The starting design is a 74-residue helical minibinder that lies against an HTH LytTR-type domain-containing protein from Brevibacillus, using its second and third helices and the loop between them. All structures and binding outcomes here are computational predictions based on a modelled interface, not measurements.

Target sequence: MKIPLFRKGFEEDGIYWVDLPQEITYLSHSKNKIEIHTEDDVYYMLTTLEDWKKVLKPYGFEKLDVGNIVNMNKVVSFDEKAQKVYFEEAPTKQSKFADVARVHISKLNHVKRLKK

Starting binder sequence: SLEDKKGEKELKAVFRERSAKLNPSDADLFKIVFKHLSRVVEIAAEPGKKSGVNYKQAKIYLEQFFEIIVKANQ

Predicted starting complex, target first:
């Protein structure tokens, strides 16, 4: 389902239509907006994480930390020591990640743990 | 301006009319998009923004999104 978003740094282009849930990896809070992360890009909405929490649950999204909502269908690995989920098997320092609060670790029991 | 006030009224009217035709979960998503588009028109975008989105364009985007929801339910 395509949703209308601004693309960060390309606002002169107007609205971009981004596919929910297929293109979206996670949402994060940033100042007075919600950043919407895809594999290669960042979009945003002028809304709140609370607006999105209930709506995104049926799409397989979960809150893993105070500042995020994560597409669990795209989580590939979990670094338990660093408390970070990644969306690829061999993450680097440049890889996108989402933080995991201790109270939410039980949501990740099925996710591959990184050995490092 | 009177044109902006008319545009705002028309956007709100589209939201109310279309939202009433949606199930509760789709109506919640539709409301998020309406709030976003309304704020895009009403406040300065991020610093350096030069967006040309006005109430008329926001209404078009909201109606397009309504049709996307309707098609997804077919």
């Amino acid at each position: 389902m395509k949703i209308p978003l601004f693309r960060k740094g390309f606002e002169e282009d107007g609205i971009y239509w981004v596919d929910l849930p297929q293109e979206i990896t996670y949402l994060s809070h940033s100042k007075n907006k919600i950043e919407i992360h895809t594999e290669d890009d960042v979009y945003y909405m002028l809304t709140t994480l609370e607006d999105w929490k209930k709506v995104l649950k049926p799409y397989g999204f979960e809150k893993l930390d105070v500042g995020n909502i994560v597409n669990m269908n795209k989580v590939v690995s979990f670094d338990e020591k660093a408390q970070k989920v990644y969306f690829e098997e061999a993450p680097t320092k440049q890889s996108k990640f989402a933080d995991v609060a201790r109270v939410h670790i039980s949501k990740l029991n099925h996710v591959k743990r990184l050995k490092k | 301006s009177l044109e902006d006030k008319k545009g705002e009224k028309e956007l709100k009217a589209v939201f109310r009319e279309r939202s009433a035709k949606l199930n509760p979960s789709d109506a919640d998503l539709f409301k998020i998009v309406f709030k976003h588009l309304s704020r895009v028109v009403e406040i300065a975008a991020e610093p350096g923004k030069k967006s040309g989105v006005n109430y008329k364009q926001a209404k078009i985007y909201l109606e397009q999104f309504f049709e996307i929801i309707v098609k997804a339910n077919q």

On binder helix 2, L29 and I32 rest against target W52 and V55, with I32 also reaching M45 and D51. Beside them, binder D28 and K35 form salt bridges to target K54 and D51, respectively. Further along, binder V33 meets target P4, binder H36 and R39 hydrogen-bond to the backbone of target L46, and binder V40 joins V53 of the loop against target F6. Helix 3 brings Y61, Q64, F65, I68 and I69 over the target's N-terminal strand and its nearby I15 and W17. Each mutant is compared with its parent, the best design up to that point.

The first mutant changes Y to I at position 61, on helix 3, where the tyrosine lies against target I15 and W17. The edit is predicted to weaken binding. Isoleucine keeps both neighbors and adds target P4, while binder I32 picks up target T47. The extra contacts bring no benefit, perhaps because in this parent a flat ring covers the surface better than a branched chain does.

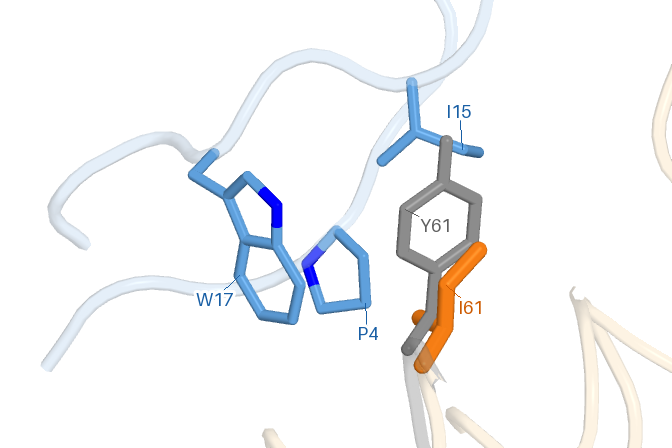
Y to I at binder position 61 beside target P4, I15 and W17, with the old side chain in gray, the new one in orange and target residues in blue. Only one of the repeated predictions is pictured each time, with dashes for its possible hydrogen bonds; the text follows the consensus of the predictions, so the two can differ.

The same tyrosine, against target I15 and W17, is next changed from Y to M at position 61. Predicted binding is weaker. Methionine reaches both residues, but binder V53 loses target F6 and binder I69 loses target M1, which binder L29 now touches. The flexible chain may let the binder settle differently, with effects well beyond the edited site.

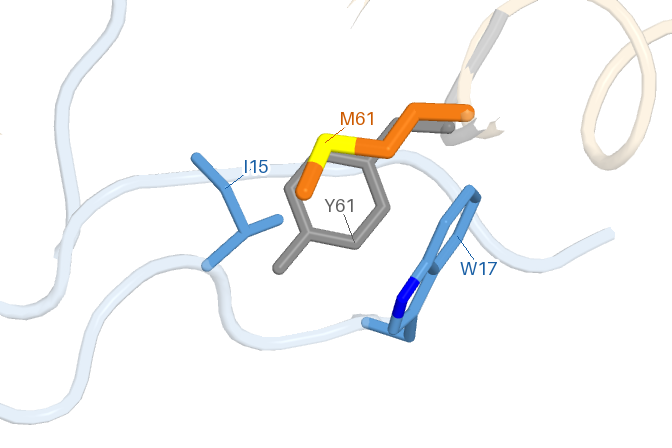
Y to M at binder position 61, with target I15 and W17.

One helical turn along, the edit is F to W at position 65. The phenylalanine sits among target M1, K2, I3 and W17. The result is a large predicted loss. The mutant cannot be placed reliably on the target, so there are no new contacts to read. A plausible explanation is that the larger indole does not fit the space the phenyl ring occupies.

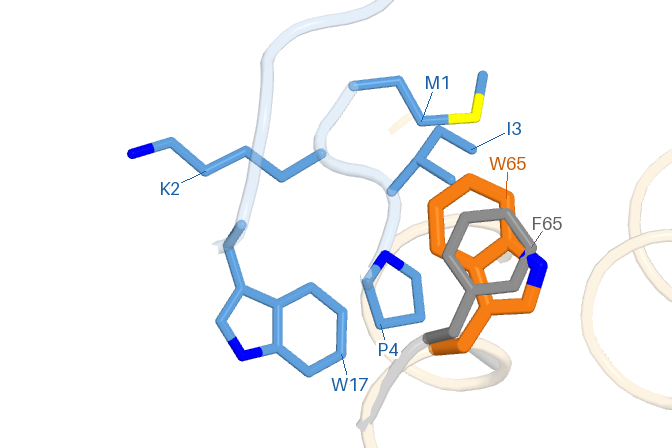
F to W at binder position 65, with target M1, K2, I3, P4 and W17.

Another mutant takes F to V at position 65, replacing the ring between the target's first residues and its W17 with a short, branched side chain. This is strongly disfavored by the calculation, and no dependable complex emerges. Valine probably leaves much of the space empty. Together with the tryptophan result, this suggests that the site selects for size and shape as well as hydrophobicity.

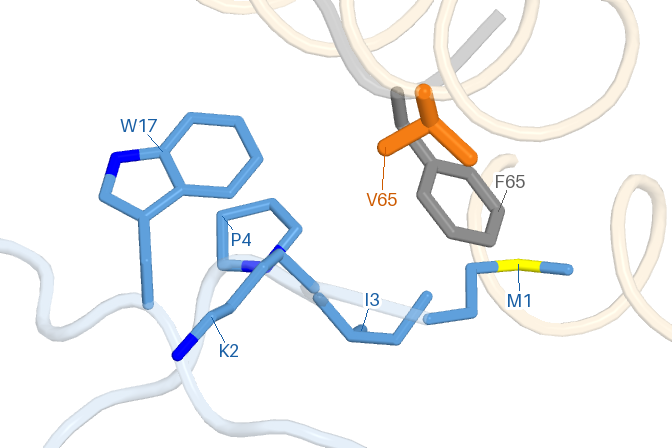
V in place of F at binder position 65, near target M1, K2, I3, P4 and W17.

Two edits on helix 2 come together, L to Y at position 29 and R to K at position 39. The leucine contacts target W52 and V55, and the arginine lies along target L46 and bonds to its backbone. This mutant is expected to be a much weaker binder, and its placement is uncertain. Tyrosine could crowd the target helix, and lysine might not reproduce the hydrogen bond, but their effects cannot be separated.

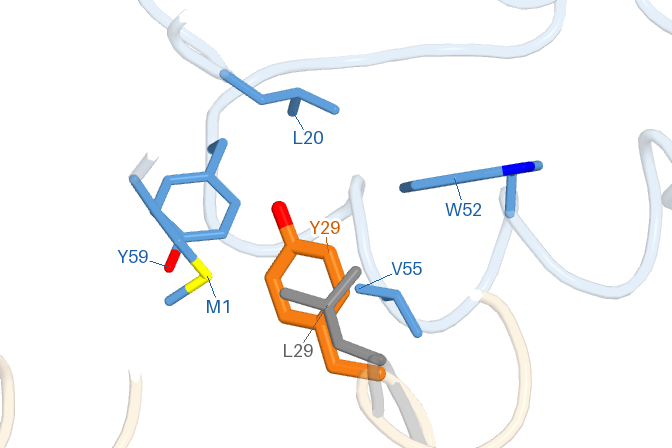
L to Y at binder position 29, with target M1, L20, W52, V55 and Y59.

In the binder's loop, G to P at position 52 replaces a glycine that has no consistent contact with the target. The edit is predicted to strengthen binding, and this mutant becomes the parent. The proline nestles against target F6 and G14, while binder L29 gains target L20 and binder V40 gains target L46. Its ring supplies nonpolar surface and restricts the backbone, so it may both cover F6 and steady the loop.

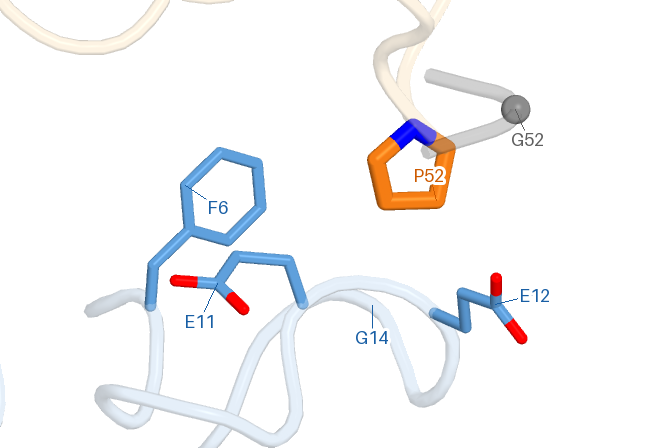
G to P at binder position 52, with target F6, E11, E12 and G14.

With the proline carried forward, the next edit is I to L at position 32, where helix 2 meets target T47, D51, W52 and V55. The calculation disfavors it. Leucine touches the same residues, so the contacts do not explain the loss. Moving the branch point by one carbon may simply give a less snug fit against the target helix.

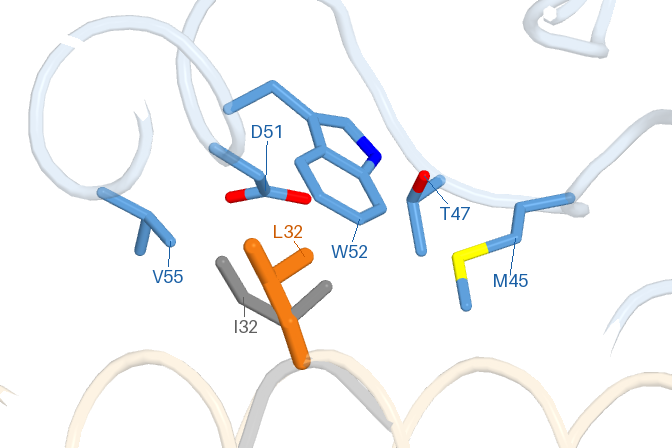
I to L at binder position 32, with target M45, T47, D51, W52 and V55.

The following mutant combines H to V at position 36 with Y to I at position 61. In the parent, the histidine hydrogen-bonds to the backbone of target P4 and L46 and leans on M45, while the tyrosine touches target I15. Predicted binding is far weaker, with no trustworthy bound arrangement. A valine side chain cannot make those hydrogen bonds, which may matter, but the edit at 61 was unfavorable in the starting design and could share the blame.

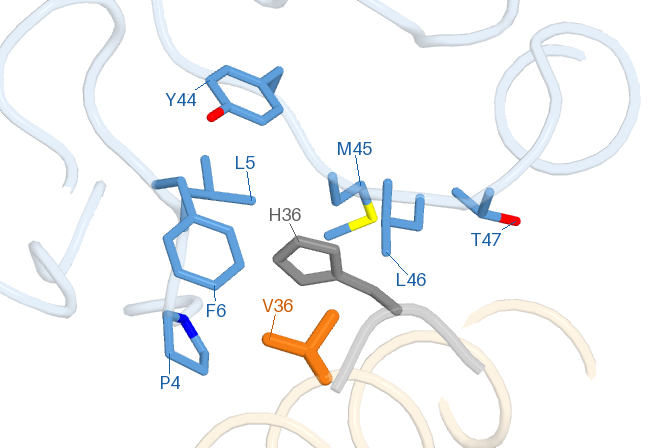
H to V at binder position 36, with target P4, L5, F6 and Y44 through T47.

R to E at position 39 reverses the charge of the binder residue that runs along target L46 and bonds to its backbone. The outcome is a predicted loss. Glutamate still touches L46, but the hydrogen bond is gone, and binder P52 loses target G14. Arginine can donate a hydrogen bond to a backbone carbonyl, whereas a carboxylate cannot and may be repelled by it. The negative charge could therefore matter as much as the missing bond.

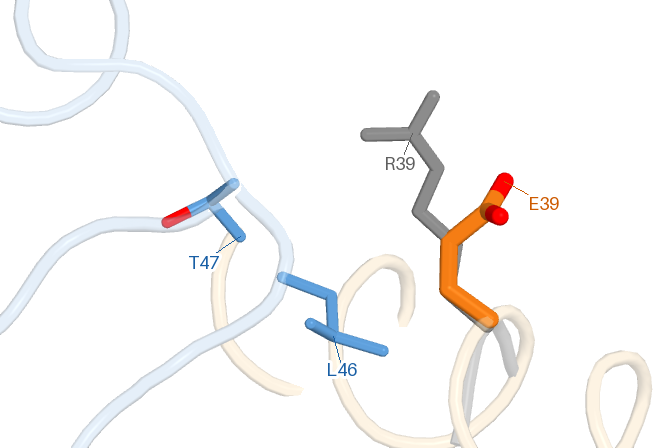
R to E at binder position 39, beside target L46 and T47.

Next door on helix 2, V to A at position 40 trims a side chain that touches target F6 and L46. Predicted binding is stronger, and the alanine joins the loop proline in the parent. It keeps the contact with F6 and gives up L46. A single methyl may fit more comfortably against the aromatic ring, and alanine also suits a helix better than valine does. Either could outweigh the lost contact.

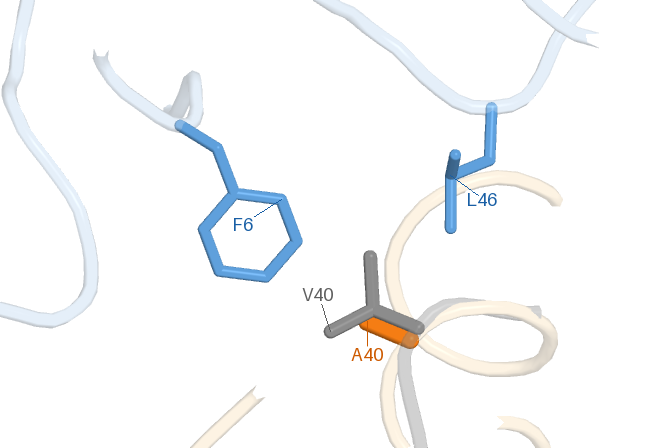
V to A at binder position 40, with target F6 and L46.

On helix 3, Q to T at position 64 shortens a residue lying against target W17. Predicted binding is essentially unchanged, and the parent keeps its glutamine. Threonine meets the same tryptophan, which suggests that this contact depends on a little side-chain surface more than on the amide or its reach.

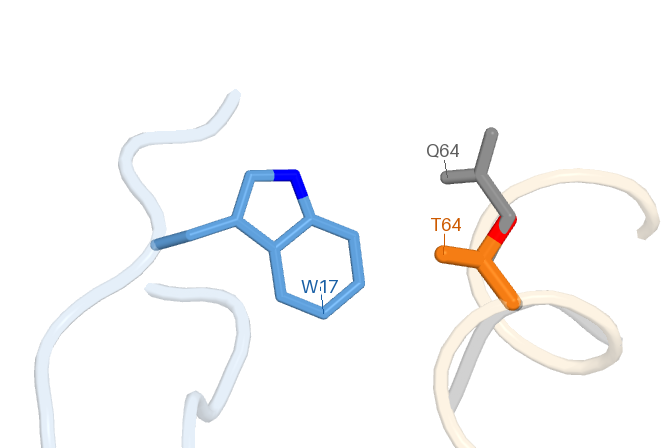
Q to T at binder position 64, beside target W17.

Back on helix 2, A to E at position 40 replaces the methyl group resting on target F6. This mutant is expected to be a weaker binder. Glutamate touches both F6 and L46 of the target, but binder H36 loses its hydrogen bond to the backbone of target P4. The likely costs are a charge partly shielded from water by nonpolar residues and added bulk that disturbs the histidine one turn away.

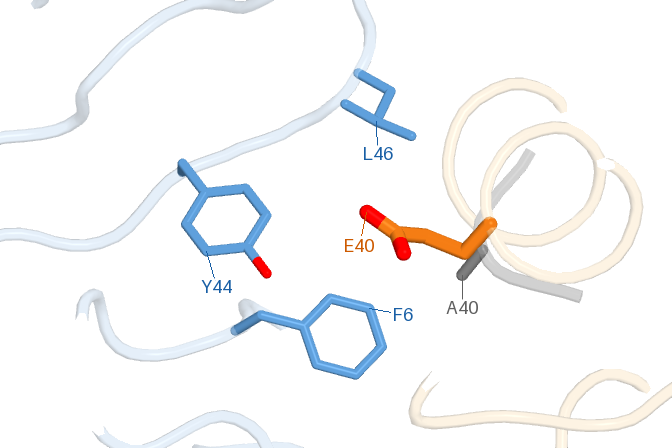
A to E at binder position 40, with target F6, Y44 and L46.

The next pair is I to K at position 32 and I to L at position 69. The first isoleucine contacts target T47, D51, W52 and V55, and the second touches target M1. Together the edits are predicted to weaken binding greatly, and the binder's position becomes unreliable. Lysine against the nonpolar W52 and V55 is the natural suspect, even with D51 nearby, although a contribution from position 69 cannot be excluded.

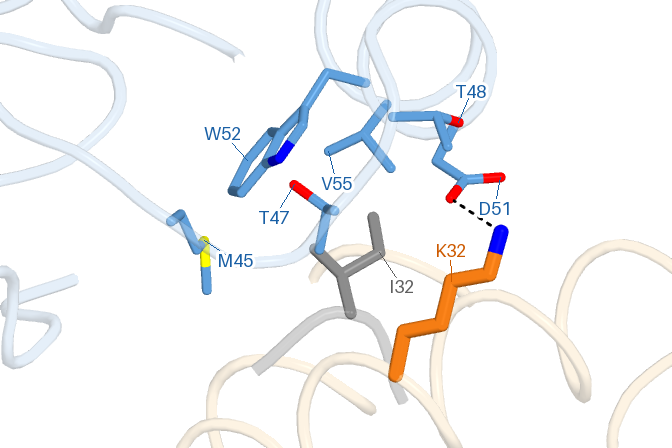
I to K at binder position 32, with target M45, T47, T48, D51, W52 and V55.

H to S at position 36 comes with R to L at position 39. The histidine bridges the backbones of target P4 and L46 and touches F6 and M45, while the arginine in this parent only rests against L46. The calculation finds little difference, so neither edit is kept. Serine retains the M45 contact and the bond to L46, and leucine also lies against L46. A small hydroxyl and a nonpolar chain seem able to do much the same jobs, though opposing effects could be cancelling.

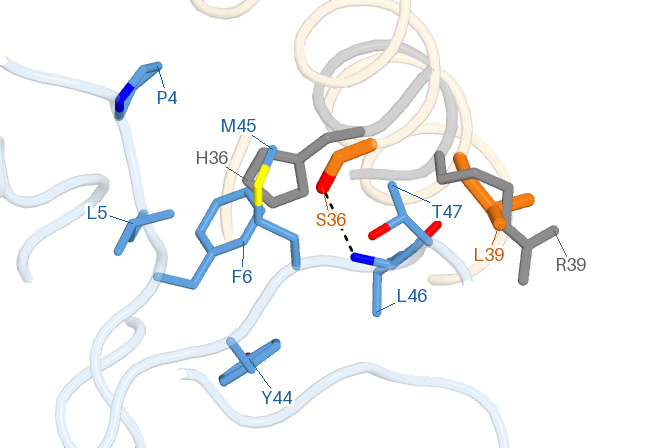
H to S at binder position 36 and R to L at position 39, with target P4, L5, F6 and Y44 through T47.

Another helix 2 mutant carries D to E at position 28 and V to G at position 41. The aspartate forms a salt bridge with target K54, and the valine has no regular partner on the target. The pair gives a predicted gain, and both edits pass into the parent. Glutamate only grazes target K54 and V55, and glycine makes no lasting contact. The contacts do not account for the gain, and neither edit can be credited alone, but the original salt bridge appears dispensable.

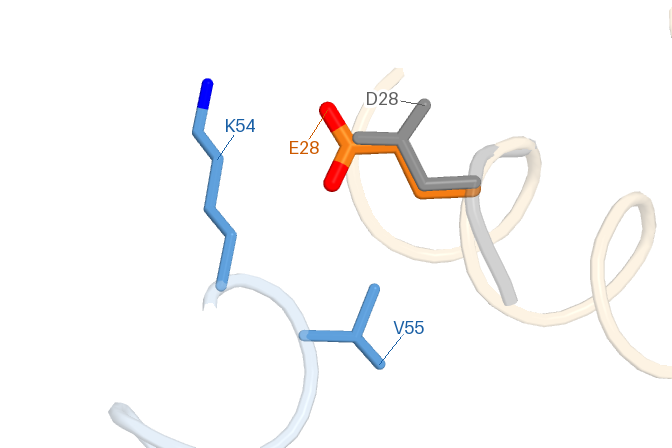
D to E at binder position 28, near target K54 and V55.

In the loop, V to I at position 53 adds a carbon to a side chain that contacts target F6 and I15. Binding is predicted to stay about the same, and valine remains. Isoleucine holds F6 but no longer meets I15, and the adjacent binder P52 loses target G14. The loop seems to accommodate the extra bulk without profiting from it.

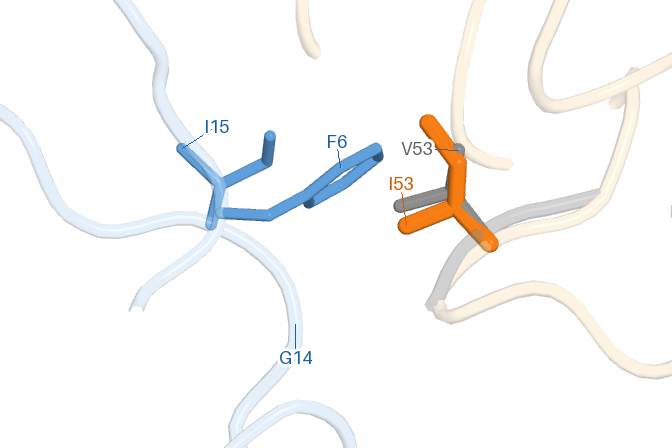
V to I at binder position 53, with target F6, G14 and I15.

V to M at position 33 and L to Y at position 37 alter successive turns of helix 2. The valine sits on target P4, and the leucine just brushes target I15. The predicted loss is large, and the calculation does not settle on a credible complex. Both replacements are bigger, so they may hold the helix off the target or disrupt the binder's own packing. Neither is tested alone.

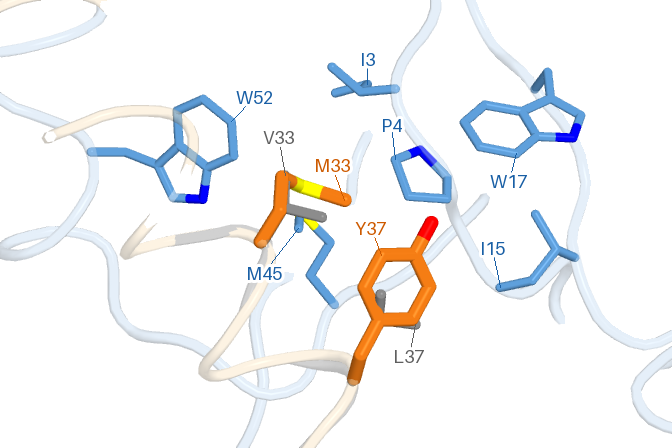
V to M at binder position 33 and L to Y at position 37, superimposed on the parent's pose, with target I3, P4, I15, W17, M45 and W52.

H to S at position 36 now appears by itself, replacing the ring that bonds to the backbone of target P4 and L46 and touches F6 and M45. There is no clear change in predicted binding, and histidine stays. Serine bonds to the L46 backbone and contacts M45 and L46. Elsewhere, binder L29 gains target L20 and binder L37 gains target F6, while binder V53 loses target I15. Both serine mutants keep the bond to L46, which suggests it may matter more than the ring or the bond to P4.

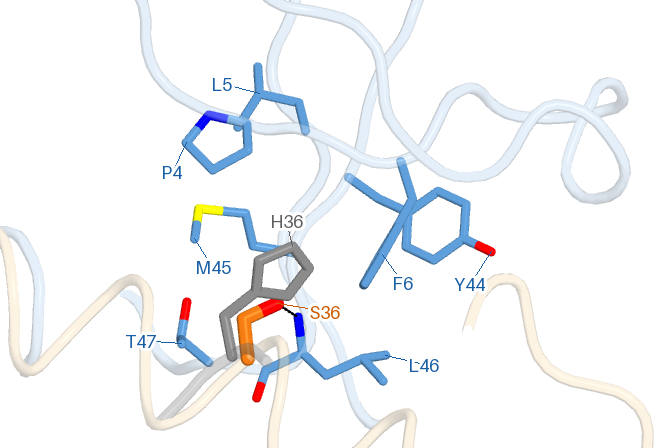
H to S at binder position 36, with target P4, L5, F6 and Y44 through T47.

Y to I at position 61 is then made in the current parent, where the tyrosine contacts only target I15. Predicted binding is about level, and the tyrosine is retained. Isoleucine reaches target P4, I15 and W17, while binder V53 loses I15. The same edit was a predicted loss in the starting design, where the tyrosine also met W17, so the ring may now be contributing less. The effect of an edit can depend on the parent that receives it.

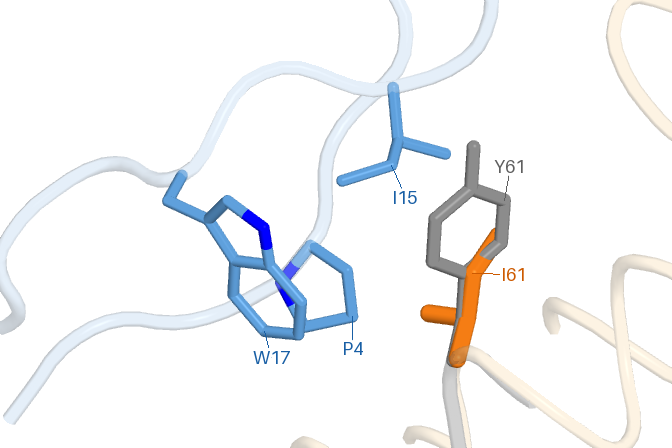
Y to I at binder position 61, with target P4, I15 and W17.

The best design overall carries G to P at position 52, V to A at position 40, D to E at position 28 and V to G at position 41. It is expected to be a much stronger binder than the start, and its interface is modelled with confidence.

Final binder sequence: SLEDKKGEKELKAVFRERSAKLNPSDAELFKIVFKHLSRAGEIAAEPGKKSPVNYKQAKIYLEQFFEIIVKANQ

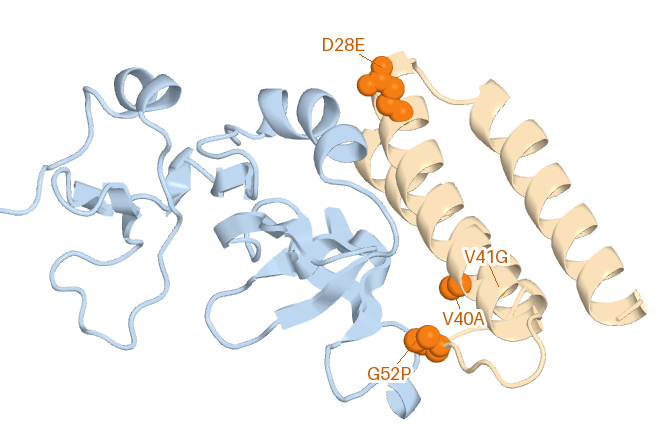
The whole final complex, with the target in pale blue, the binder in pale orange and the side chains that differ from the start as orange spheres.

For this target, the predictions favor a closely fitted, mostly nonpolar face. Binder position 65 prefers phenylalanine against target M1, I3, P4 and W17, with both tryptophan and valine strongly disfavored. Position 32 prefers isoleucine against target T47, D51, W52 and V55, even over leucine, and is flanked by binder L29 and by the salt bridge from binder K35 to target D51. Around target F6, the favored binder residues are a small alanine at 40, a proline at 52 and either valine or isoleucine at 53. Binder position 36 appears to need a side chain that can hydrogen-bond to the backbone of target L46, as histidine and serine both do.

There is more latitude at binder position 64, which accepts glutamine or threonine, and at 39, which takes arginine or, alongside serine at 36, leucine. Tyrosine is the safer choice at 61, where tolerance for isoleucine depends on the parent. Glutamate at 28 and glycine at 41 are supported only as a pair. The predictions argue against glutamate at 39 or 40 and, less directly because the edits came in pairs, against lysine at 32, valine at 36 and bulkier side chains at 29, 33 and 37.